# A minibinder on the strand edge and neighboring helices of ribonuclease HIII

The binder covered an exposed β-strand edge and the adjoining helices on the RNase H type-2 domain of ribonuclease HIII from Chlamydia trachomatis serovar L2b. Its third helix lay across a mixture of polar and nonpolar side chains, and a short C-terminal strand paired with the target's strand. All structures and binding outcomes described here were computed, not measured.

Target sequence: RSRIGVDESGKGDFFGPLCTAGVYASSPQAIEALYKTSICDSKLIPDAKILSLAQNIRSLCACKVITLFPEKYNALYANFQNLNSLLAWTHATIIDNLAPHPAGAVFAISDQFASSERVLLQAVRKKRSDIELIQRHRAEQDVVVAAASILAREAFLSSIHALESQYQIRLLKGASGKVKQRAKEILHNKGQVVLEKVCKTHFKTFNEVLGSGNQ

Starting 69-residue binder: MSEAERRLRRILDRMEPSESRRQLEREIAAIARIESSEKREQELHVLLSWVRRYGDHIARVLKGHEVIN

Predicted complex (target, then binder):
């Protein structure tokens, strides 16, 4: 059954972008091919494998990825004031882009990232009235959503590498104490303007790093 | 012309005619039309990093990937 799977990567990471990806498996053959590629939740796949799996997925299915590098992410977050609304907008944009016109029997599957299904549904309905949306917890159990998670994570990793190259710095995943320490080093060595271009400034980590440097 | 743009154009010059070469050329041209020099430079660094990472697959990546500035 033809469907669009959507997922994101980077929402819990202090450094780097927010990446949202969608995969449109337009035929039973495409779905079968995805099953044969040994796809699982992207969190379970080593970084070394993610690039080749993403390339395989792109060869099998229509795909769309939206990457919000930190500067744009921070501007959009300031407008939305709500991460779930921002996520809903990126997911809805991808669903609209990938879905045929008209959608016919095609439906979209997404993780339920807000307490209410209405957040994403309303975002989708602003763009499309003709696509069925299924939201559920652990949506990555669906192979098409798992494929999207791989694309989103690959986009996150490649974007981290681009930021590291551009600013000649090293970044860390997550939001742990080691991440906070690295942010302090970047603030000291490169300044606040560069730090703001590589991190999500609404995270508590950001104010903690700036506060610890103020006396 | 920035060093990132010079590197991209050298890569282009060495590429055989291909969809990847055409897509990369189109992308460099689109970046050149961005008014902000800071945003242009940021886009060039991302593009250069992706060309190095994705190699022959760059056209497929560029076709399906949107960076929002």
């Amino acid at each position: 059954r033809s469907r669009i799977g959507v997922d994101e990567s980077g929402k819990g990471d202090f450094f780097g972008p927010l990446c949202t990806a969608g995969v449109y498996a337009s035929s039973p053959q495409a779905i079968e091919a995805l099953y044969k590629t040994s796809i699982c939740d992207s969190k379970l796949i080593p970084d070394a494998k993610i690039l080749s799996l993403a390339q395989n997925i792109r060869s099998l299915c229509a795909c769309k990825v939206i990457t919000l590098f930190p500067e744009k992410y921070n501007a959009l977050y300031a407008n939305f004031q709500n991460l779930n609304s921002l996520l809903a907008w990126t997911h809805a944009t991808i669903i609209d882009n990938l879905a045929p016109h008209p959608a016919g029997a095609v439906f979209a599957i997404s993780d339920q990232f807000a307490s209410s299904e209405r957040v994403l549904l309303q975002a989708v309905r602003k763009k499309r009235s003709d696509i069925e949306l299924i939201q559920r917890h652990r949506a990555e159990q669906d192979v098409v959503v798992a494929a999207a998670s791989i694309l989103a994570r690959e986009a996150f990793l490649s974007s981290i590498h681009a930021l590291e190259s551009q600013y000649q710095i090293r970044l860390l995943k997550g939001a742990s104490g080691k991440v906070k320490q690295r942010a302090k080093e970047i603030l000291h060595n490169k300044g606040q303007v560069v730090l703001e271009k590589v991190c999500k400034t609404h995270f508590k980590t950001f104010n903690e790093v700036l506060g610890s440097g103020n006396q | 012309m920035s060093e990132a743009e010079r590197r991209l154009r050298r890569i282009l010059d060495r590429m055989e005619p291909s969809e990847s070469r055409r897509q990369l050329e189109r992308e460099i041209a689109a970046i050149a039309r961005i008014e902000s020099s800071e945003k242009r430079e940021q886009e060039l660094h991302v593009l250069l990093s992706w060309v190095r990472r994705y190699g022959d697959h760059i056209a497929r990546v560029l076709k399906g990937h949107e960076v929002i500035n």

Each design was made by substitution in the parent, the best binder up to that point.

## The third helix and the paired strand

The substitution Trp50Ser, in the binder's third helix, made predicted affinity far lower. The tryptophan had only grazed target Ser158, yet with serine the binder could not be placed reliably. So light a contact did not explain the loss, though the large ring may have supported the binder's own fold.

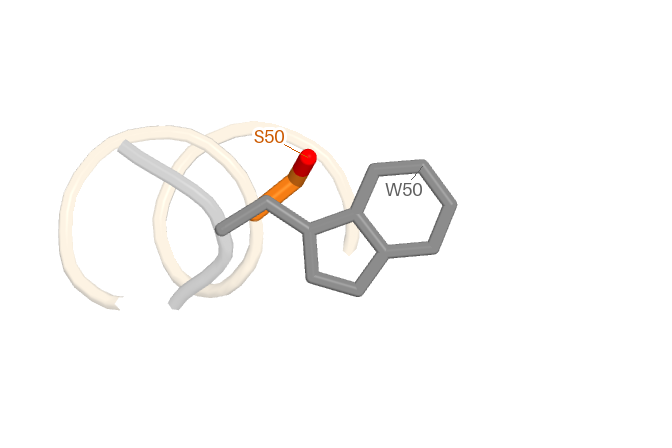
Trp50Ser with the parent overlaid on the new pose, old side chain gray and new orange; target residues, blue in other close-ups, are too distant to be drawn. In every panel, a dashed line is a polar contact in that particular model; only those that persist from model to model count as bonds in the text.

Ile68Leu, in the binder's strand, left predicted affinity about the same. Isoleucine had rested against target Ile66, Leu68, Lys72 and Trp89, with a backbone hydrogen bond to target Thr67. Leucine added a backbone bond to target Phe69 but gave up target Ile66 and Trp89, apparently an even trade of packing for strand pairing. The starting binder remained the parent.

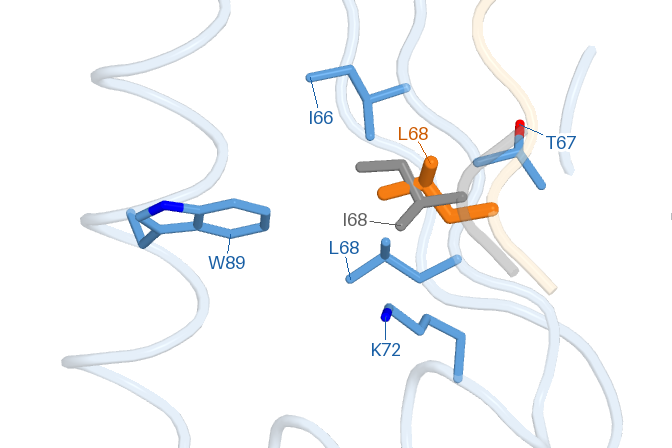
Ile68Leu beside target Ile66, Thr67, Leu68, Lys72 and Trp89.

A design combining Gln42Leu and Tyr54His in the third helix with Arg60Gln in the fourth had a neutral predicted effect. Binder Leu42 settled against target Phe69 and Gln166, where glutamine had made little contact. Binder His54 kept target Leu51 and Glu154 but hydrogen-bonded to target Gln55 in place of Ser158, while binder Gln60 drew back from target Arg58 and Ser59. Gains and losses may have cancelled, and none of the substitutions was kept.

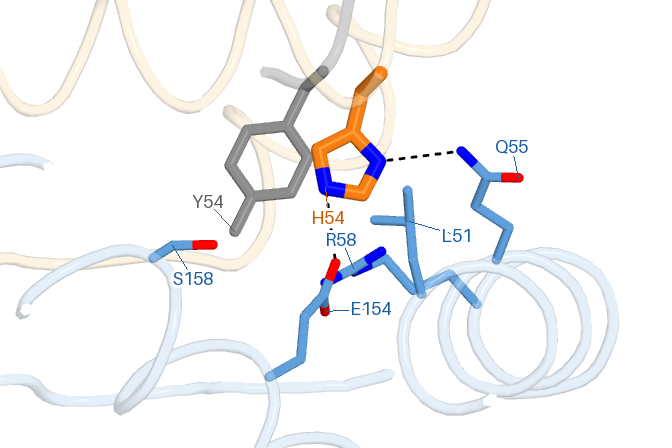
Tyr54His among target Leu51, Gln55, Arg58, Glu154 and Ser158.

## The fourth helix and the approach to the strand

With Ala4Val in the first helix and Arg60Gln and Gly64Asn in the fourth, the design was expected to be a far stronger binder, and it became the parent. Binder position 4 had no lasting target contact before or after. Binder Gln60 still lay against target Arg58, though no longer Ser59. Binder Asn64 kept glycine's backbone bond to target Val65 and added packing against target Cys63. Replacing a flexible glycine with a residue that reached the target was a plausible source of the gain, but no design isolated it.

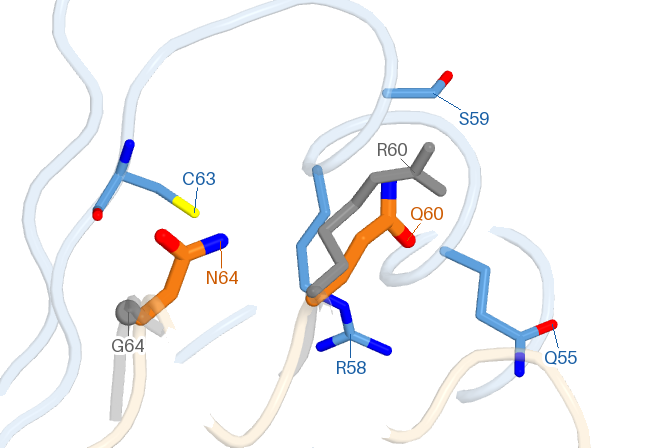
Gly64Asn and Arg60Gln near target Gln55, Arg58, Ser59 and Cys63.

Predicted affinity was lower with Val61Tyr, also in the fourth helix. Valine had only brushed target Arg58, whereas tyrosine reached target Glu154. Binder Arg53 lost its salt bridge to that glutamate and binder Tyr54 came away from target Leu51, suggesting that the added ring crowded an occupied site.

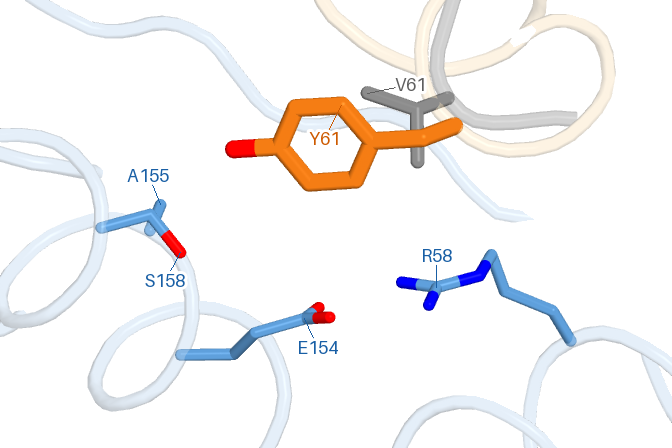
Val61Tyr with target Arg58, Glu154, Ala155 and Ser158.

Gln42Leu, Ile68Leu and the C-terminal Asn69Val together had a negative predicted effect. Binder Leu42 gained contact with target Phe69, Leu163 and Gln166, and binder Val69 also met target Phe69. However, binder Leu68 again let go of target Ile66 and Trp89, and the salt bridge from binder Arg53 to target Glu154 disappeared. The new nonpolar contacts seemingly failed to cover these losses.

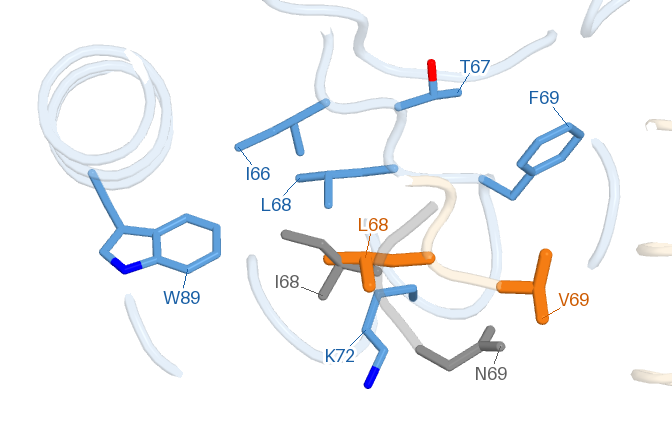
Ile68Leu and Asn69Val beside target Ile66, Leu68, Phe69, Lys72 and Trp89.

Asn64Thr, just before the binder's strand, gave higher predicted affinity and was carried forward. Like asparagine, threonine lay against target Cys63 and bonded through its backbone to target Val65. The only added contact was between binder His65 and target Arg58, so the contacts explained little. Threonine's β-branched side chain may have steadied the backbone where helix gave way to strand.

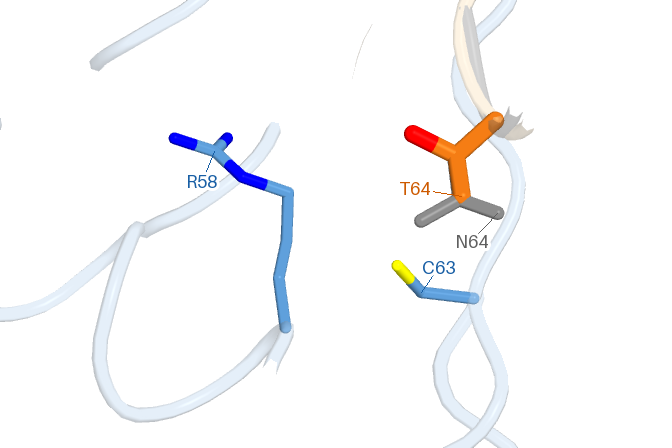
Asn64Thr next to target Arg58 and Cys63.

## The helical face and the strand's side chains

Tyr54His on its own was expected to give a far weaker binder. Tyrosine had rested on target Leu51 and Glu154 and hydrogen-bonded to target Glu154 and Ser158. Histidine bonded to target Arg58 and Glu154 but lost the packing. In the earlier, neutral combination it had still reached target Leu51, which suggested that ring packing mattered and that the smaller ring supplied it only in some settings.

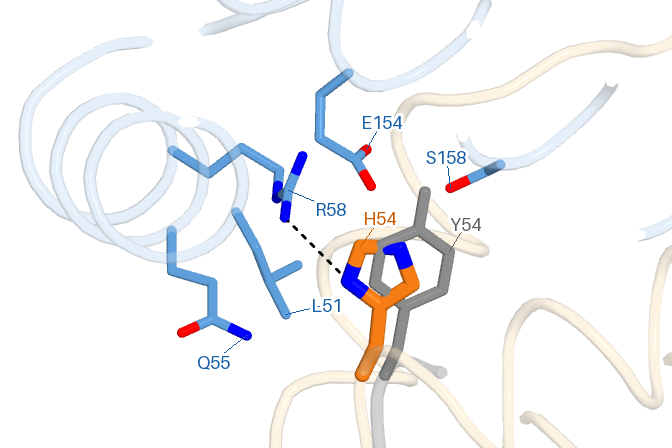
Tyr54His with target Leu51, Gln55, Arg58, Glu154 and Ser158.

The predicted effect of Ser49Val, in the third helix, was negative. Serine had sat against target Ala162, and valine extended this contact to target His161. Elsewhere, binder Trp50 lost a hydrogen bond to target Ser158, and binder Ile68 lost touch with target Trp89. A branched side chain at this close approach may have shifted how the binder sat.

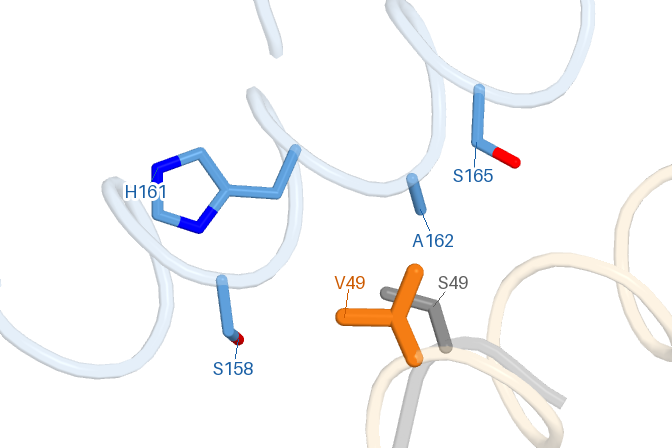
Ser49Val facing target Ser158, His161, Ala162 and Ser165.

In the binder's strand, Glu66Tyr lowered predicted affinity. The backbone bonds to target Val65 and Thr67 survived, and tyrosine lay along target Lys64 and Ile66, hydrogen-bonding to the lysine. Glutamate had formed a salt bridge with that lysine, and the charge pair was probably worth more than the added surface.

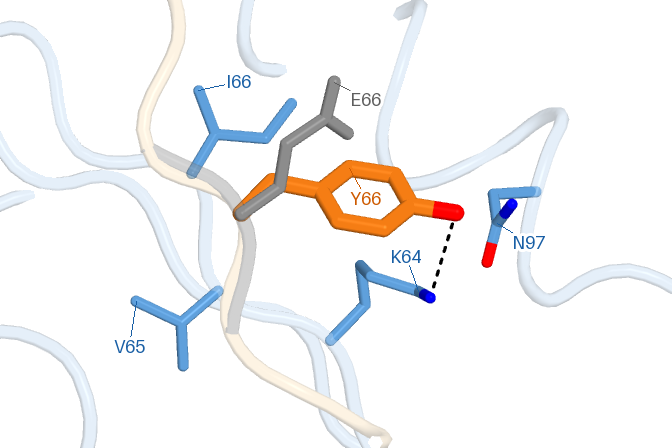
Glu66Tyr beside target Lys64, Val65, Ile66 and Asn97.

His45Asn, in the third helix, made no appreciable difference to predicted affinity and was not kept. Both side chains leaned on target Gln166, so this contact did not appear to need a ring. The bond from binder Trp50 to target Ser158 was lost here too, a sign that its loss alone need not be costly.

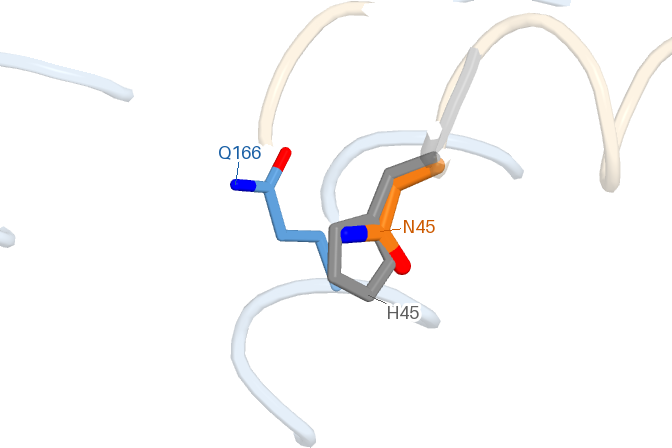
His45Asn next to target Gln166.

Combining Tyr54Gln with the strand substitutions His65Phe and Glu66Phe had a large negative predicted effect. No dependable arrangement of the complex emerged, so there were no new contacts to read. The design had removed the binder's tyrosine at target Leu51, Glu154 and Ser158, its histidine against target Arg58 and Val65, and its charge partner for target Lys64. Their shares of the loss could not be separated.

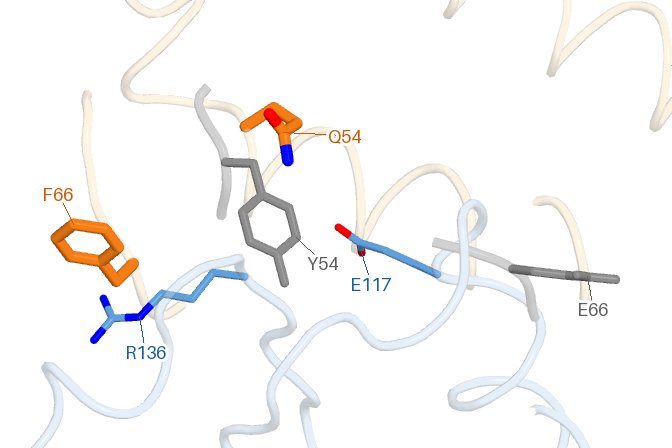
Tyr54Gln and Glu66Phe, with the parent overlaid on the new pose and target Glu117 and Arg136 drawn.

A design carrying Gln42Asn, Ser49Thr and Glu66Arg was expected to be a weaker binder. The hydrogen bond from binder position 42 moved from target Glu71 to Gln166, and binder Thr49, branched like valine, spread onto target His161. Binder Arg66 kept the strand pairing but lost the salt bridge, putting a positive charge where target Lys64 had met a negative one. The changes at binder positions 49 and 66 echoed earlier losses, and either could have contributed.

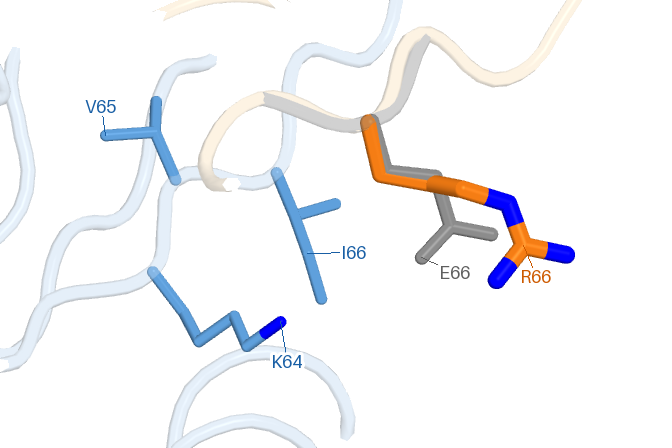
Glu66Arg with target Lys64, Val65 and Ile66.

## The strand tip and the length of the third helix

Predicted affinity was slightly higher with Ile68Tyr, which passed into the parent. Tyrosine held on to target Ile66, Leu68 and Lys72, lost target Trp89, and made backbone bonds to target Thr67 and Phe69. Binder Asn69 also came to rest on that phenylalanine. Leucine had brought the same additions without a predicted benefit, so tyrosine's small edge may have come from extending the pairing while still covering target Ile66.

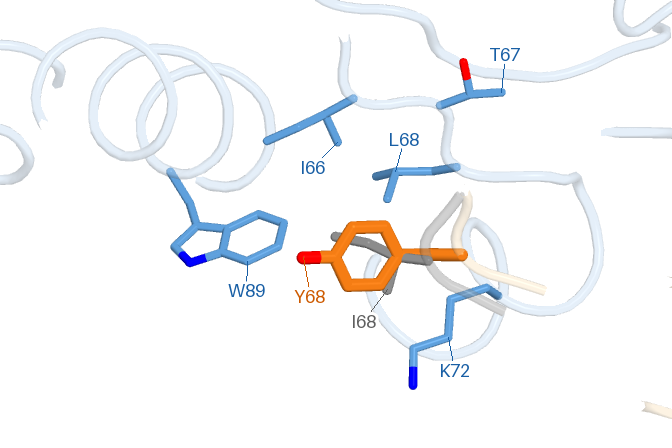
Ile68Tyr among target Ile66, Thr67, Leu68, Lys72 and Trp89.

Glu38Met, near the start of the third helix, made predicted affinity far lower. Glutamate had formed a salt bridge with target Lys197, although it also lay near the like charge of target Glu71. With methionine, the binder found no convincing position on the target. The salt bridge probably outweighed the repulsion, and an acidic residue may also have stabilized the helix's N-terminal end.

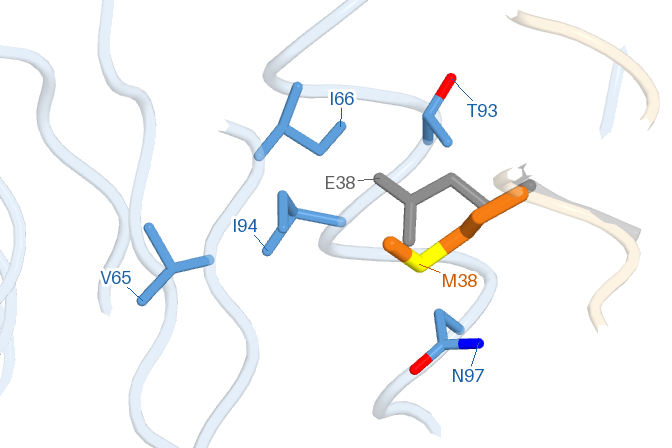
Glu38Met, with the parent overlaid on the new pose and target Val65, Ile66, Thr93, Ile94 and Asn97 drawn.

For Ser49Val, Tyr54His and Asn69Val together, the predicted effect was negative. Binder Val49 again reached target His161, and binder Val69 simply took over asparagine's contact with target Phe69. Binder His54 bonded to target Ser158 but lost target Leu51 and Glu154. Both helix substitutions had been unfavorable alone, though the contacts did not explain why this design lost less than Tyr54His by itself.

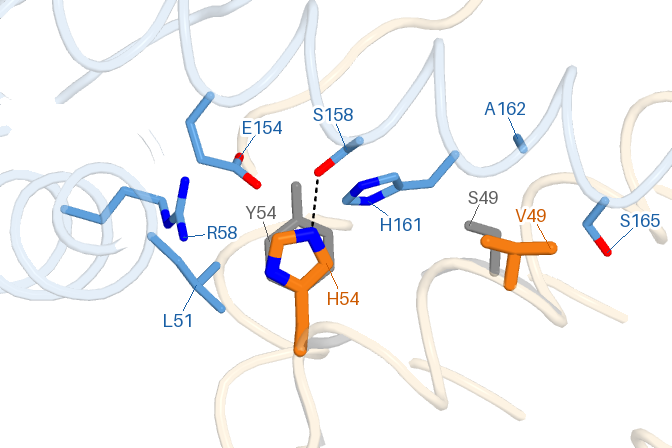
Tyr54His and Ser49Val facing target Leu51, Glu154, Ser158, His161 and Ala162.

Arg53Val, Tyr54Asn and Glu66Gln produced a design expected to be a far weaker binder. Binder Val53 still touched target Leu51 and gained a backbone hydrogen bond to target Gln55, while binder Asn54 bonded to target Arg58. Neither engaged target Glu154 or Ser158 as arginine and tyrosine had. Binder Gln66 preserved the strand pairing but had no charge for target Lys64. The combined loss of salt bridges and aromatic packing was the likely cause.

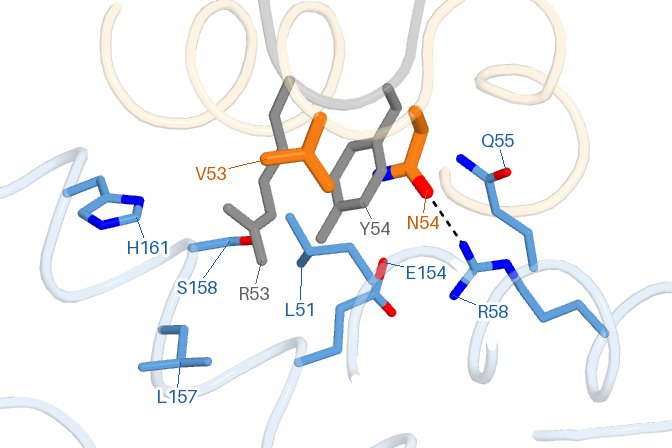
Arg53Val and Tyr54Asn near target Leu51, Gln55, Arg58, Glu154 and Ser158.

## The whole interface

The best design carried Ala4Val, Arg60Gln, Gly64Thr (by way of asparagine) and Ile68Tyr. It was expected to be a far stronger binder than the starting sequence, and its interface was modelled with confidence.

Final sequence: MSEVERRLRRILDRMEPSESRRQLEREIAAIARIESSEKREQELHVLLSWVRRYGDHIAQVLKTHEVYN

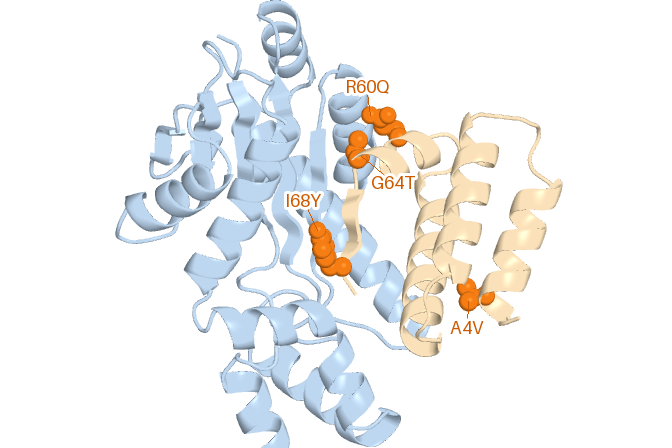
The final complex, with the target pale blue, the binder pale orange and the side chains that differ from the start as orange spheres.

Along the target's strand edge, the predictions favored a binder that paired its backbone with target Val65, Thr67 and Phe69. Threonine was preferred at binder position 64, against target Cys63, and glutamate at binder position 66, opposite target Lys64. Binder position 68 accepted a range of large hydrophobic side chains, with tyrosine narrowly ahead.

Across the target's helices, they favored tyrosine at binder position 54, with ring packing and hydrogen bonds spanning target Leu51, Glu154 and Ser158. They also favored glutamate at binder position 38 for target Lys197, tryptophan at binder position 50 despite its modest contact, and a small serine at binder position 49 against target Ala162. Binder Arg53 complemented target Glu154, though it was never changed alone, while binder position 45 tolerated asparagine.

The predictions argued against removing the binder's salt-bridging charges, shrinking its aromatic residues at positions 50 and 54, or adding bulk at its positions 49 and 61. Extra contact generally brought no predicted benefit when it came at the expense of an existing charge pair or well-seated side chain.